# Fitting a minibinder to an Actinomycetes transcriptional regulator

How can a small protein cover greasy side chains without stranding the charges beside them? That is the problem posed by this site on a transcriptional regulator from Actinomycetes, where a nonpolar patch lies among aspartates and arginines. The effects on binding described here come from a computed interface score rather than from experiments, and the structures are predictions too.

The target, possibly one domain of the full protein: MIADDKGAVPRGYRFADHVPYDTPDDLSELQGPTSGIVRVGPHIDTSQDPTYDLADASDLIALYSAVVRAGSADDHRRLLDRATLERLWPDLVLPHRCRETWTAHFPRLRTLGLRALSV

The starting binder, 66 residues long: QVSREDIDEMIREMLIYLRKGYELEDAAKIVFNKYGFHDAKIQDVVLRVVREEWKYFDEDFYYYFQ

Predicted structure:
Amino acid sequence: MIADDKGAVPRGYRFADHVPYDTPDDLSELQGPTSGIVRVGPHIDTSQDPTYDLADASDLIALYSAVVRAGSADDHRRLLDRATLERLWPDLVLPHRCRETWTAHFPRLRTLGLRALSV
Amino acid sequence: QVSREDIDEMIREMLIYLRKGYELEDAAKIVFNKYGFHDAKIQDVVLRVVREEWKYFDEDFYYYFQ
């Protein structure tokens, strides 16, 4: 009884190319920079200017969205700060599978996302 | 001035254009212009999210695209 999502187990072959989303082991590991300019690798940002000014609110949201989605656990530890991540979480732009993966591992993030939806 | 809700709506609208057969670059121009959204770094994030979400909406299409 492996429940098919859409891919039907009987097909035996899937070309669904989803990127597994890595996470840190614990949010306390996230002690990355909180100021200055950050540069990321091409696996996170392939643009001509993969640099982010942490003082710029738009850059900060863009950086955290990209690193959460595409970063390895090592990238997360190196680039993300826990307090900053928790503050930005409701505003991050993420694929829904990525958001679900992180909130399944870190219930505090789920709580923070629900608070943003409450009036 | 663009809310997270507007970003979510832009993503959904781009997925609708992709379903109609538009290329993502063309869908993005239409939708970003409609919302007056011009932040290039956030635009790039949005487009990467649309690309990943699209894989769920058309697995048969993705299969042929390989």

The binder lays helix 3 across the site, while helix 1 reaches the target's Pro90 to Val93. Each round alters the best design so far and is compared with it.

## The far end of helix 3

What happens with Y56R in helix 3 and Q66K at the binder's tail? Predicted binding is much weaker. The binder's Tyr56 rests against the target's Arg97. Arginine still reaches that residue but brings a like charge, and the pose shifts. Repulsion is plausible, since position 66 makes no steady contact either way, though the pair cannot be separated.

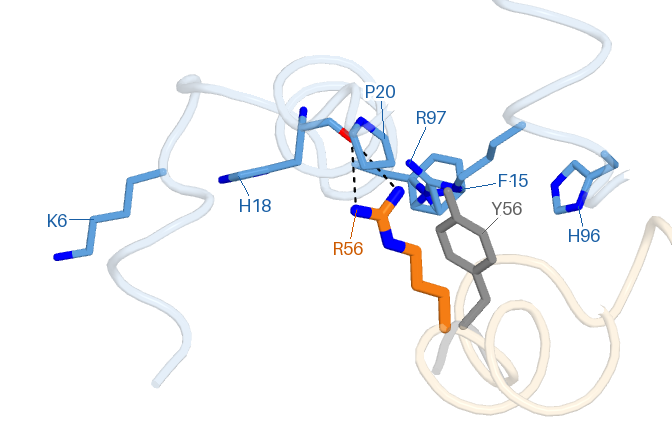
Y56R near the target's His18, His96 and Arg97, with the old side chain gray, the new one orange and target residues blue. Only one of the repeated predictions is pictured each time, with dashes for its possible hydrogen bonds; the text goes by what most predictions agree on, which may be fewer bonds.

How do E53S and D60W fare together? They are far inferior by the score. The binder's Glu53 lies against the target's Pro95 and His96, hydrogen bonding to both the backbone and side chain of His96. Serine only grazes Pro95, and Trp60 finds no steady partner. As the pose moves, the binder's Tyr56 leaves the target's Arg97 for Val19.

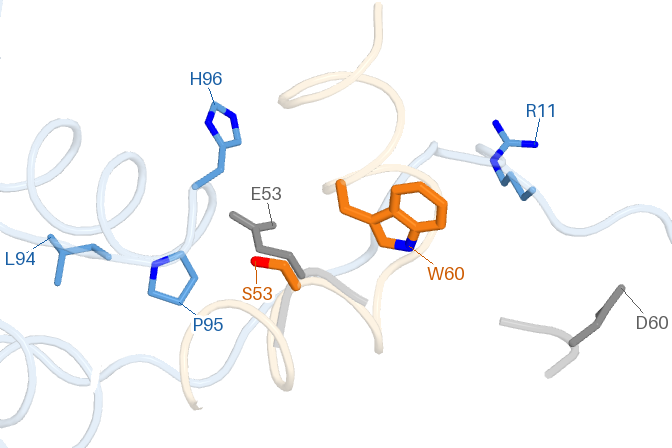
E53S and D60W, with the target's Leu94, Pro95 and His96.

## Helix 1 and the target's Pro90 region

What does R4W do? It weakens predicted binding. The binder's Arg4 donates hydrogen bonds to the backbone of the target's Pro90 and Leu92, despite the nearby positive charge of Arg99. Tryptophan trades these for packing on the target's Leu117, apparently a poor exchange.

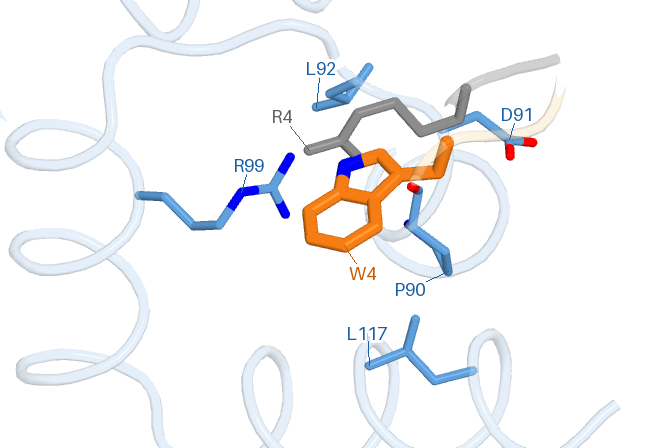
R4W beside the target's Pro90, Leu92 and Leu117.

And R4Q, paired with Q66I? By the score, this design is inferior. Glutamine touches the target's Asp91 and keeps the backbone bond to Leu92, but loses the one to Pro90. Ile66 has no steady contact. Farther away, the binder's Lys41 and Arg48 lose contacts with the target's Tyr52 and Thr46, respectively.

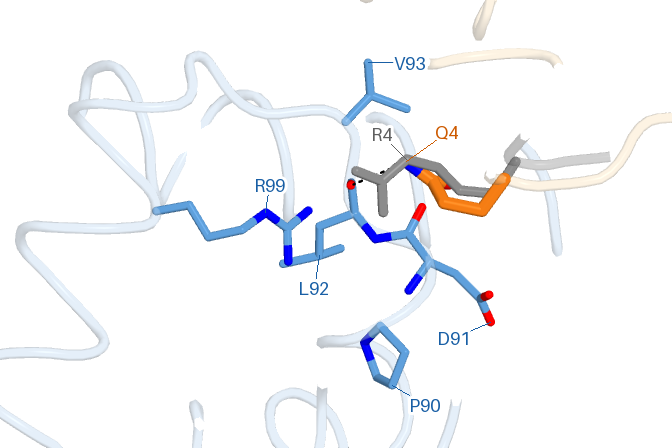
R4Q among the target's Pro90, Asp91 and Leu92.

## Along helices 3 and 1

What follows from Y56A with Y63H? Predicted binding becomes much weaker. Alanine hardly reaches the target's Arg97, His63 only brushes the target's Asp17, and the pose shifts. Losing the broad aromatic surface at binder position 56 is a likely contributor.

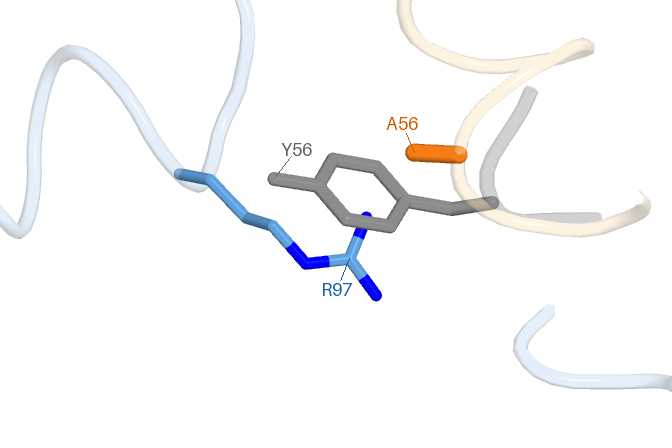
Y56A and the target's Arg97, with the old binder laid onto the new pose.

How does R48Y compare, in the middle of helix 3? It is about level by the score. The binder's Arg48 hydrogen bonds to the target's Thr46 but presses against the like-charged Arg69. Tyrosine gives up both the bond and the repulsion, lying against the target's Arg69 and Pro95. The shifted pose also costs the binder's Lys41 its salt bridge to the target's Asp59. Gains and losses may cancel, and Arg48 stays.

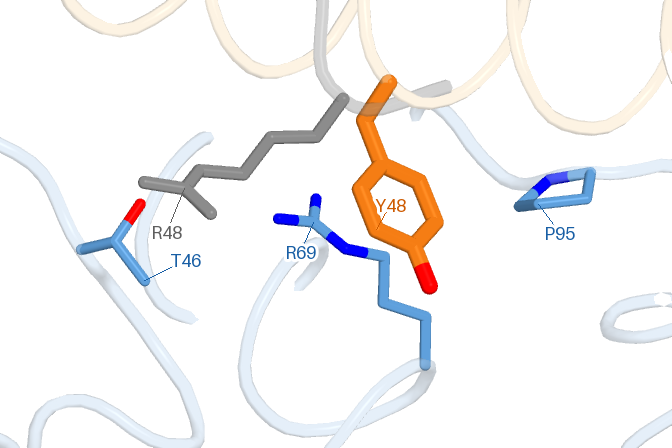
R48Y with the target's Thr46, Arg69 and Pro95.

What about R4M together with E59Q? The pair is inferior by the score. Methionine settles against the target's Asp91 and Val93, but its side chain cannot donate hydrogen bonds. Gln59 scarcely meets the target's Arg97. Every replacement for the binder's Arg4 has given up some backbone bonding, a possible common cause.

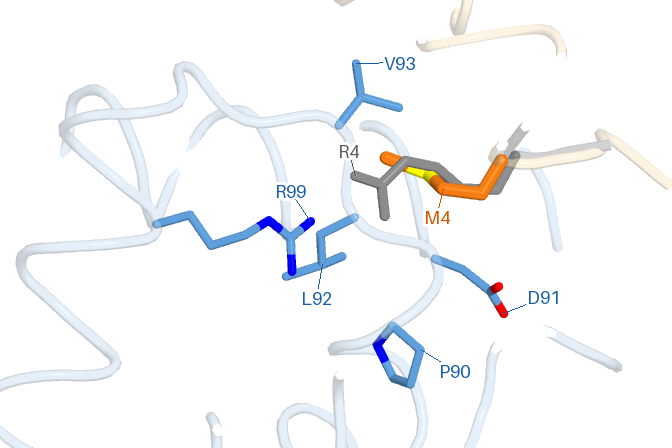
R4M near the target's Pro90, Asp91, Leu92 and Val93.

What happens when R48Y is combined with E53Y? Predicted binding is far weaker, and the binder cannot be placed reliably, so there are no new contacts to read. Since R48Y alone is roughly neutral, suspicion falls on the bulky ring replacing the binder's Glu53, or on the combination.

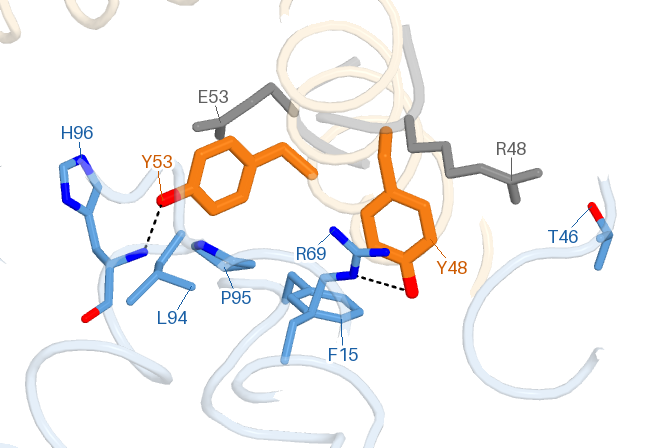
E53Y and R48Y, with the target's Thr46, Arg69, Pro95 and His96.

How do E53A and D60E turn out? The score rates them far inferior. Alanine gives up the binder's hold on the target's Pro95 and His96. In the shifted pose, the binder's Glu60 forms a salt bridge with the target's Arg97, but that does not rescue the design.

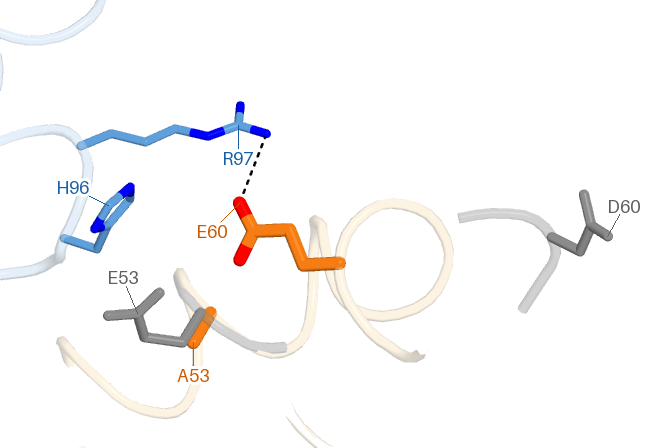
D60E and E53A by the target's His96 and Arg97, with the old binder laid onto the new pose.

What comes of K55D alongside Y56R? Predicted binding is weaker. The binder's Lys55 touches the target's Asp17 and bonds to its backbone, whereas aspartate makes no steady contact. Arg56 meets the target's His18 and again sits by the like-charged Arg97. Either change could contribute.

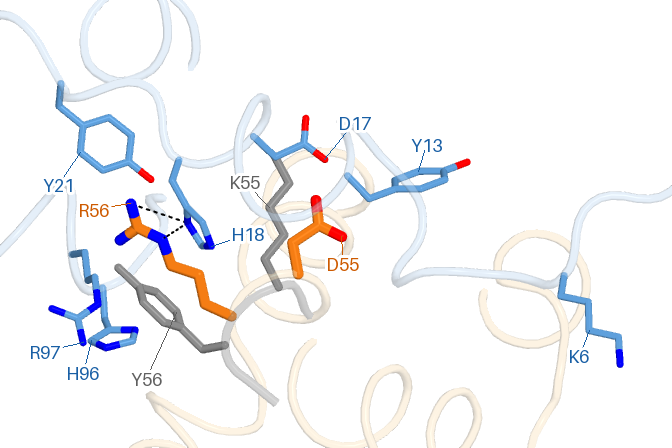
Y56R and K55D near the target's Asp17, His18 and Arg97.

What if D60E accompanies I11L in helix 1? The result is far inferior by the score. Leucine, like isoleucine before it, only skims the target's Val93. Glu60 again pairs with the target's Arg97, and the pose moves. These contacts do not explain the loss.

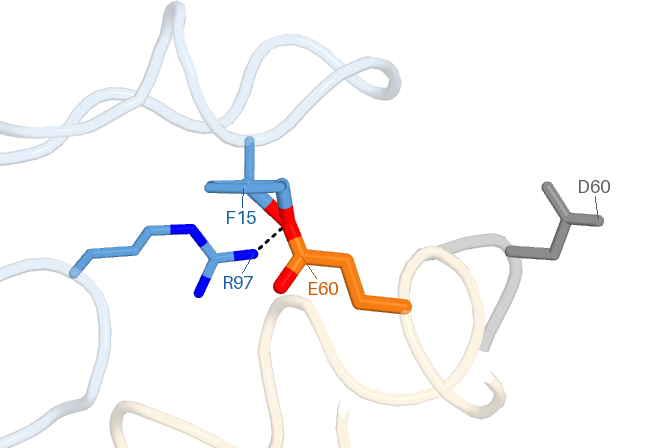
D60E with the target's Phe15 and Arg97, the old binder laid onto the new pose.

What is the effect of E52V? Predicted binding is essentially unchanged. The binder's Glu52 hydrogen bonds to the target's Tyr21 and forms a salt bridge with Arg69. Valine keeps only the packing on the target's Pro95, while the binder's Tyr56 gains contact with the target's Val19. The polar links seem dispensable, perhaps because burying a charge has its own cost. Glu52 is retained.

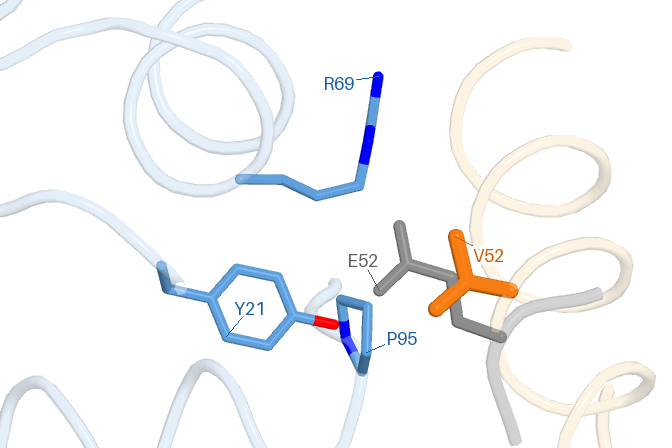
E52V facing the target's Tyr21, Arg69 and Pro95.

How does E52R fare with I7L? Much weaker binding is predicted, with no dependable pose. Arginine would put a positive charge where glutamate pairs with the target's Arg69. Leucine might also fit the target's Val93 differently from the binder's Ile7, so the cause remains open.

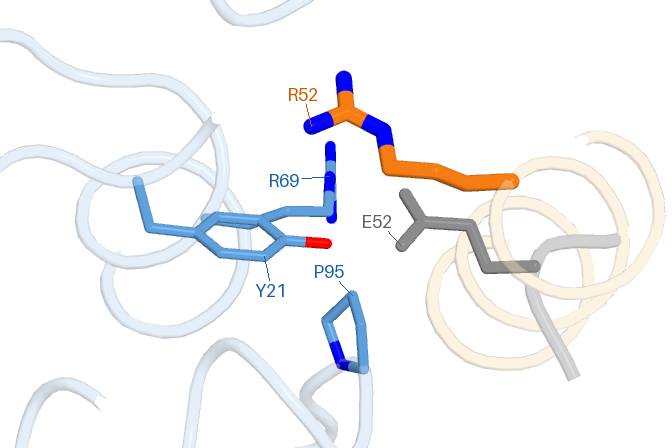
E52R with the target's Tyr21, Arg69 and Pro95.

## The rim and centre of the interface

What does D8F in helix 1 do? Predicted binding is stronger, and this becomes the best design so far. Neither side chain steadily touches the target, so the effect seems indirect. The pose shifts, and the binder's Arg4 moves away from the target's Arg99, nestles against Pro90 and forms a salt bridge with Asp91. Removing an acid one helical turn away may free Arg4 for that pairing.

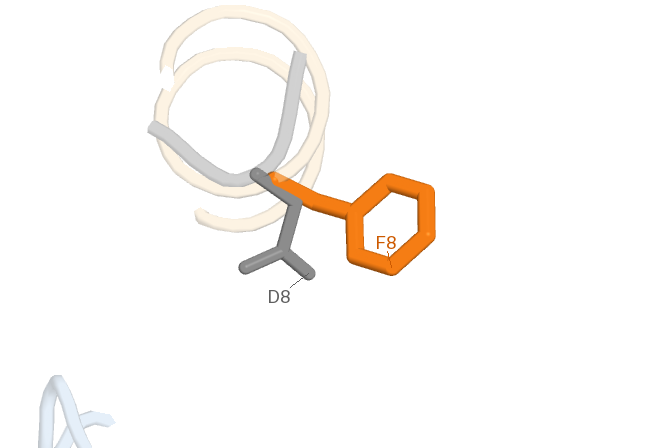
D8F, with no target residue close enough to be drawn.

With Phe8 in place, what does K55A do? It is inferior by the score. In this design the binder's Lys55 already lacks a steady target contact, and alanine makes none either. The pose shifts, but local contacts offer no explanation.

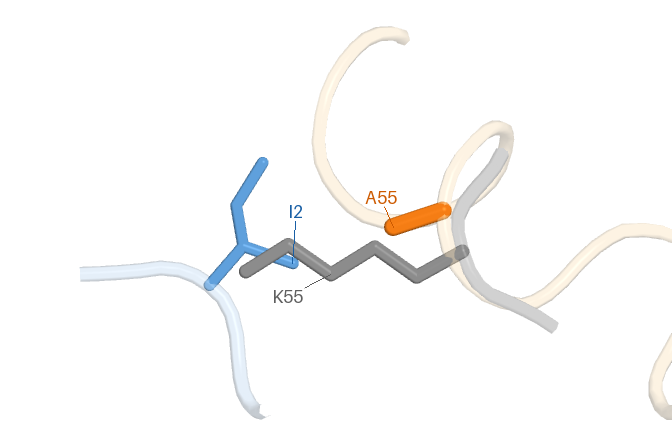
K55A and the target's Ile2.

How do I42M and E53D perform together? They are superior by the score, and both carry forward. Flexible methionine covers the target's Ile61 and Ala62, as isoleucine does. Aspartate, though shorter than glutamate, preserves the packing on the target's Pro95 and His96 and the bond to the His96 backbone. The binder's Lys41 swaps its salt bridge with the target's Asp59 for a backbone bond to Asp49. A subtly better fit is plausible, but neither change can be credited alone.

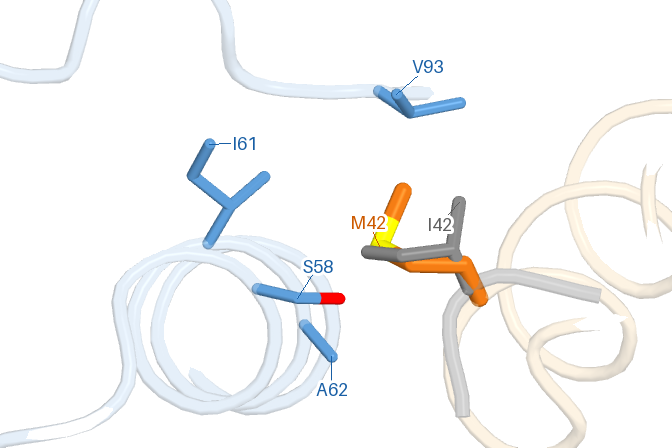
I42M beside the target's Ser58, Ile61, Ala62 and Val93.

What happens with the same shortening next door, E52D? Predicted binding stays about the same, so Glu52 remains. Aspartate keeps the hydrogen bond to the target's Tyr21, the salt bridge to Arg69 and the contact with Pro95. It loses some packing on Tyr21 and Arg69, which appears to matter little.

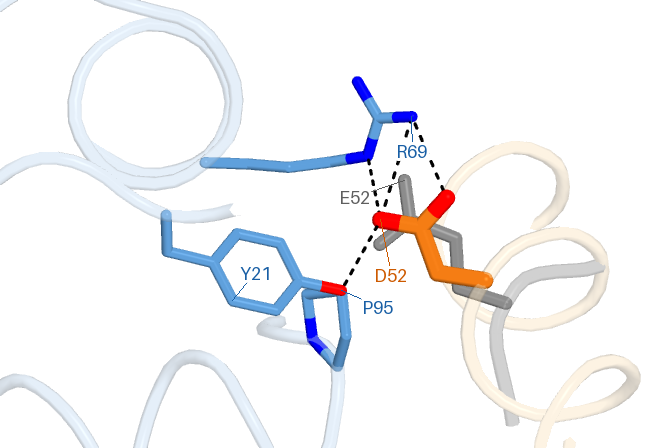
E52D against the target's Tyr21, Arg69 and Pro95.

What does D53H do? It makes predicted binding much weaker and leaves no trustworthy pose. Histidine replaces the small carboxylate that bonds to the target's His96 backbone with a bulkier, largely neutral ring. This lone change supports the inference that binder position 53 needs an acid.

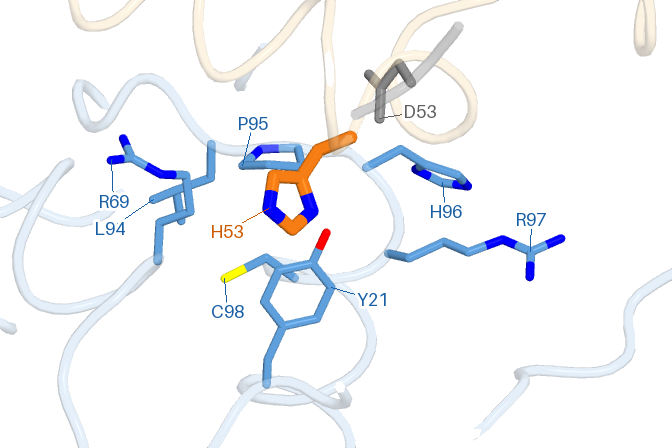
D53H near the target's Pro95, His96 and Arg97, with the variant laid onto the earlier design's pose.

## What the target wants from a binder

The best design overall carries D8F, I42M and E53D. It is far superior to the start by the score, and its predicted interface is confident.

Its sequence: QVSREDIFEMIREMLIYLRKGYELEDAAKIVFNKYGFHDAKMQDVVLRVVREDWKYFDEDFYYYFQ

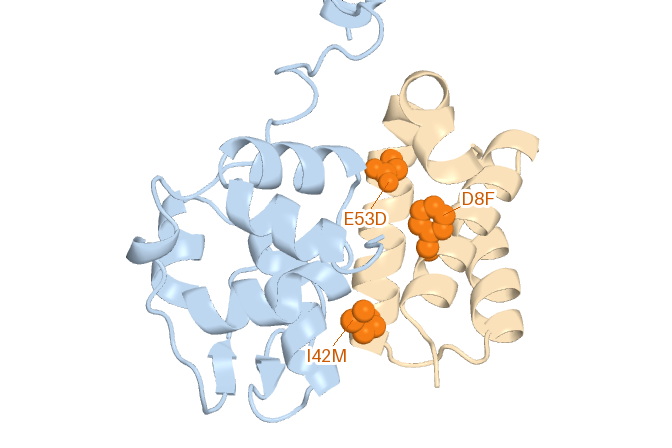
The whole final complex, with the target pale blue, the binder pale orange and side chains that differ from the start as orange spheres.

The predictions favor a nonpolar centre with well-placed polar groups around it. The binder's Ile7, Met42, Val45 and Val49 cover the target's Ile61, Ala62 and Val93 to Pro95. The binder's Asp39 and Lys41 add hydrogen bonds to the target's Ser58 and to the backbone of Asp49 and Thr51. Of these positions, only 7 and 42 are varied, and neither alone.

The clearest preference is an acid at binder position 53, accepting a hydrogen bond from the target's His96 backbone. Arginine is favored at 4, near the target's Pro90 and Asp91, with phenylalanine at 8 apparently helping indirectly. Tyrosine suits 56, against the target's His18 and Arg97, though the evidence comes from paired changes. Lysine beats alanine at 55 for unclear reasons. There is more freedom at 48, which takes arginine or tyrosine, and at 52, which takes either acid or valine.

The predictions argue against losing the acid at binder position 53 or the arginine at 4. More tentatively, they discourage arginine at 52 or 56, facing the target's own arginines. They also favor leaving the binder's Asp60 alone: it ends up paired with the target's Arg97, while both designs with glutamate there have much weaker predicted binding despite forming a salt bridge to the same residue.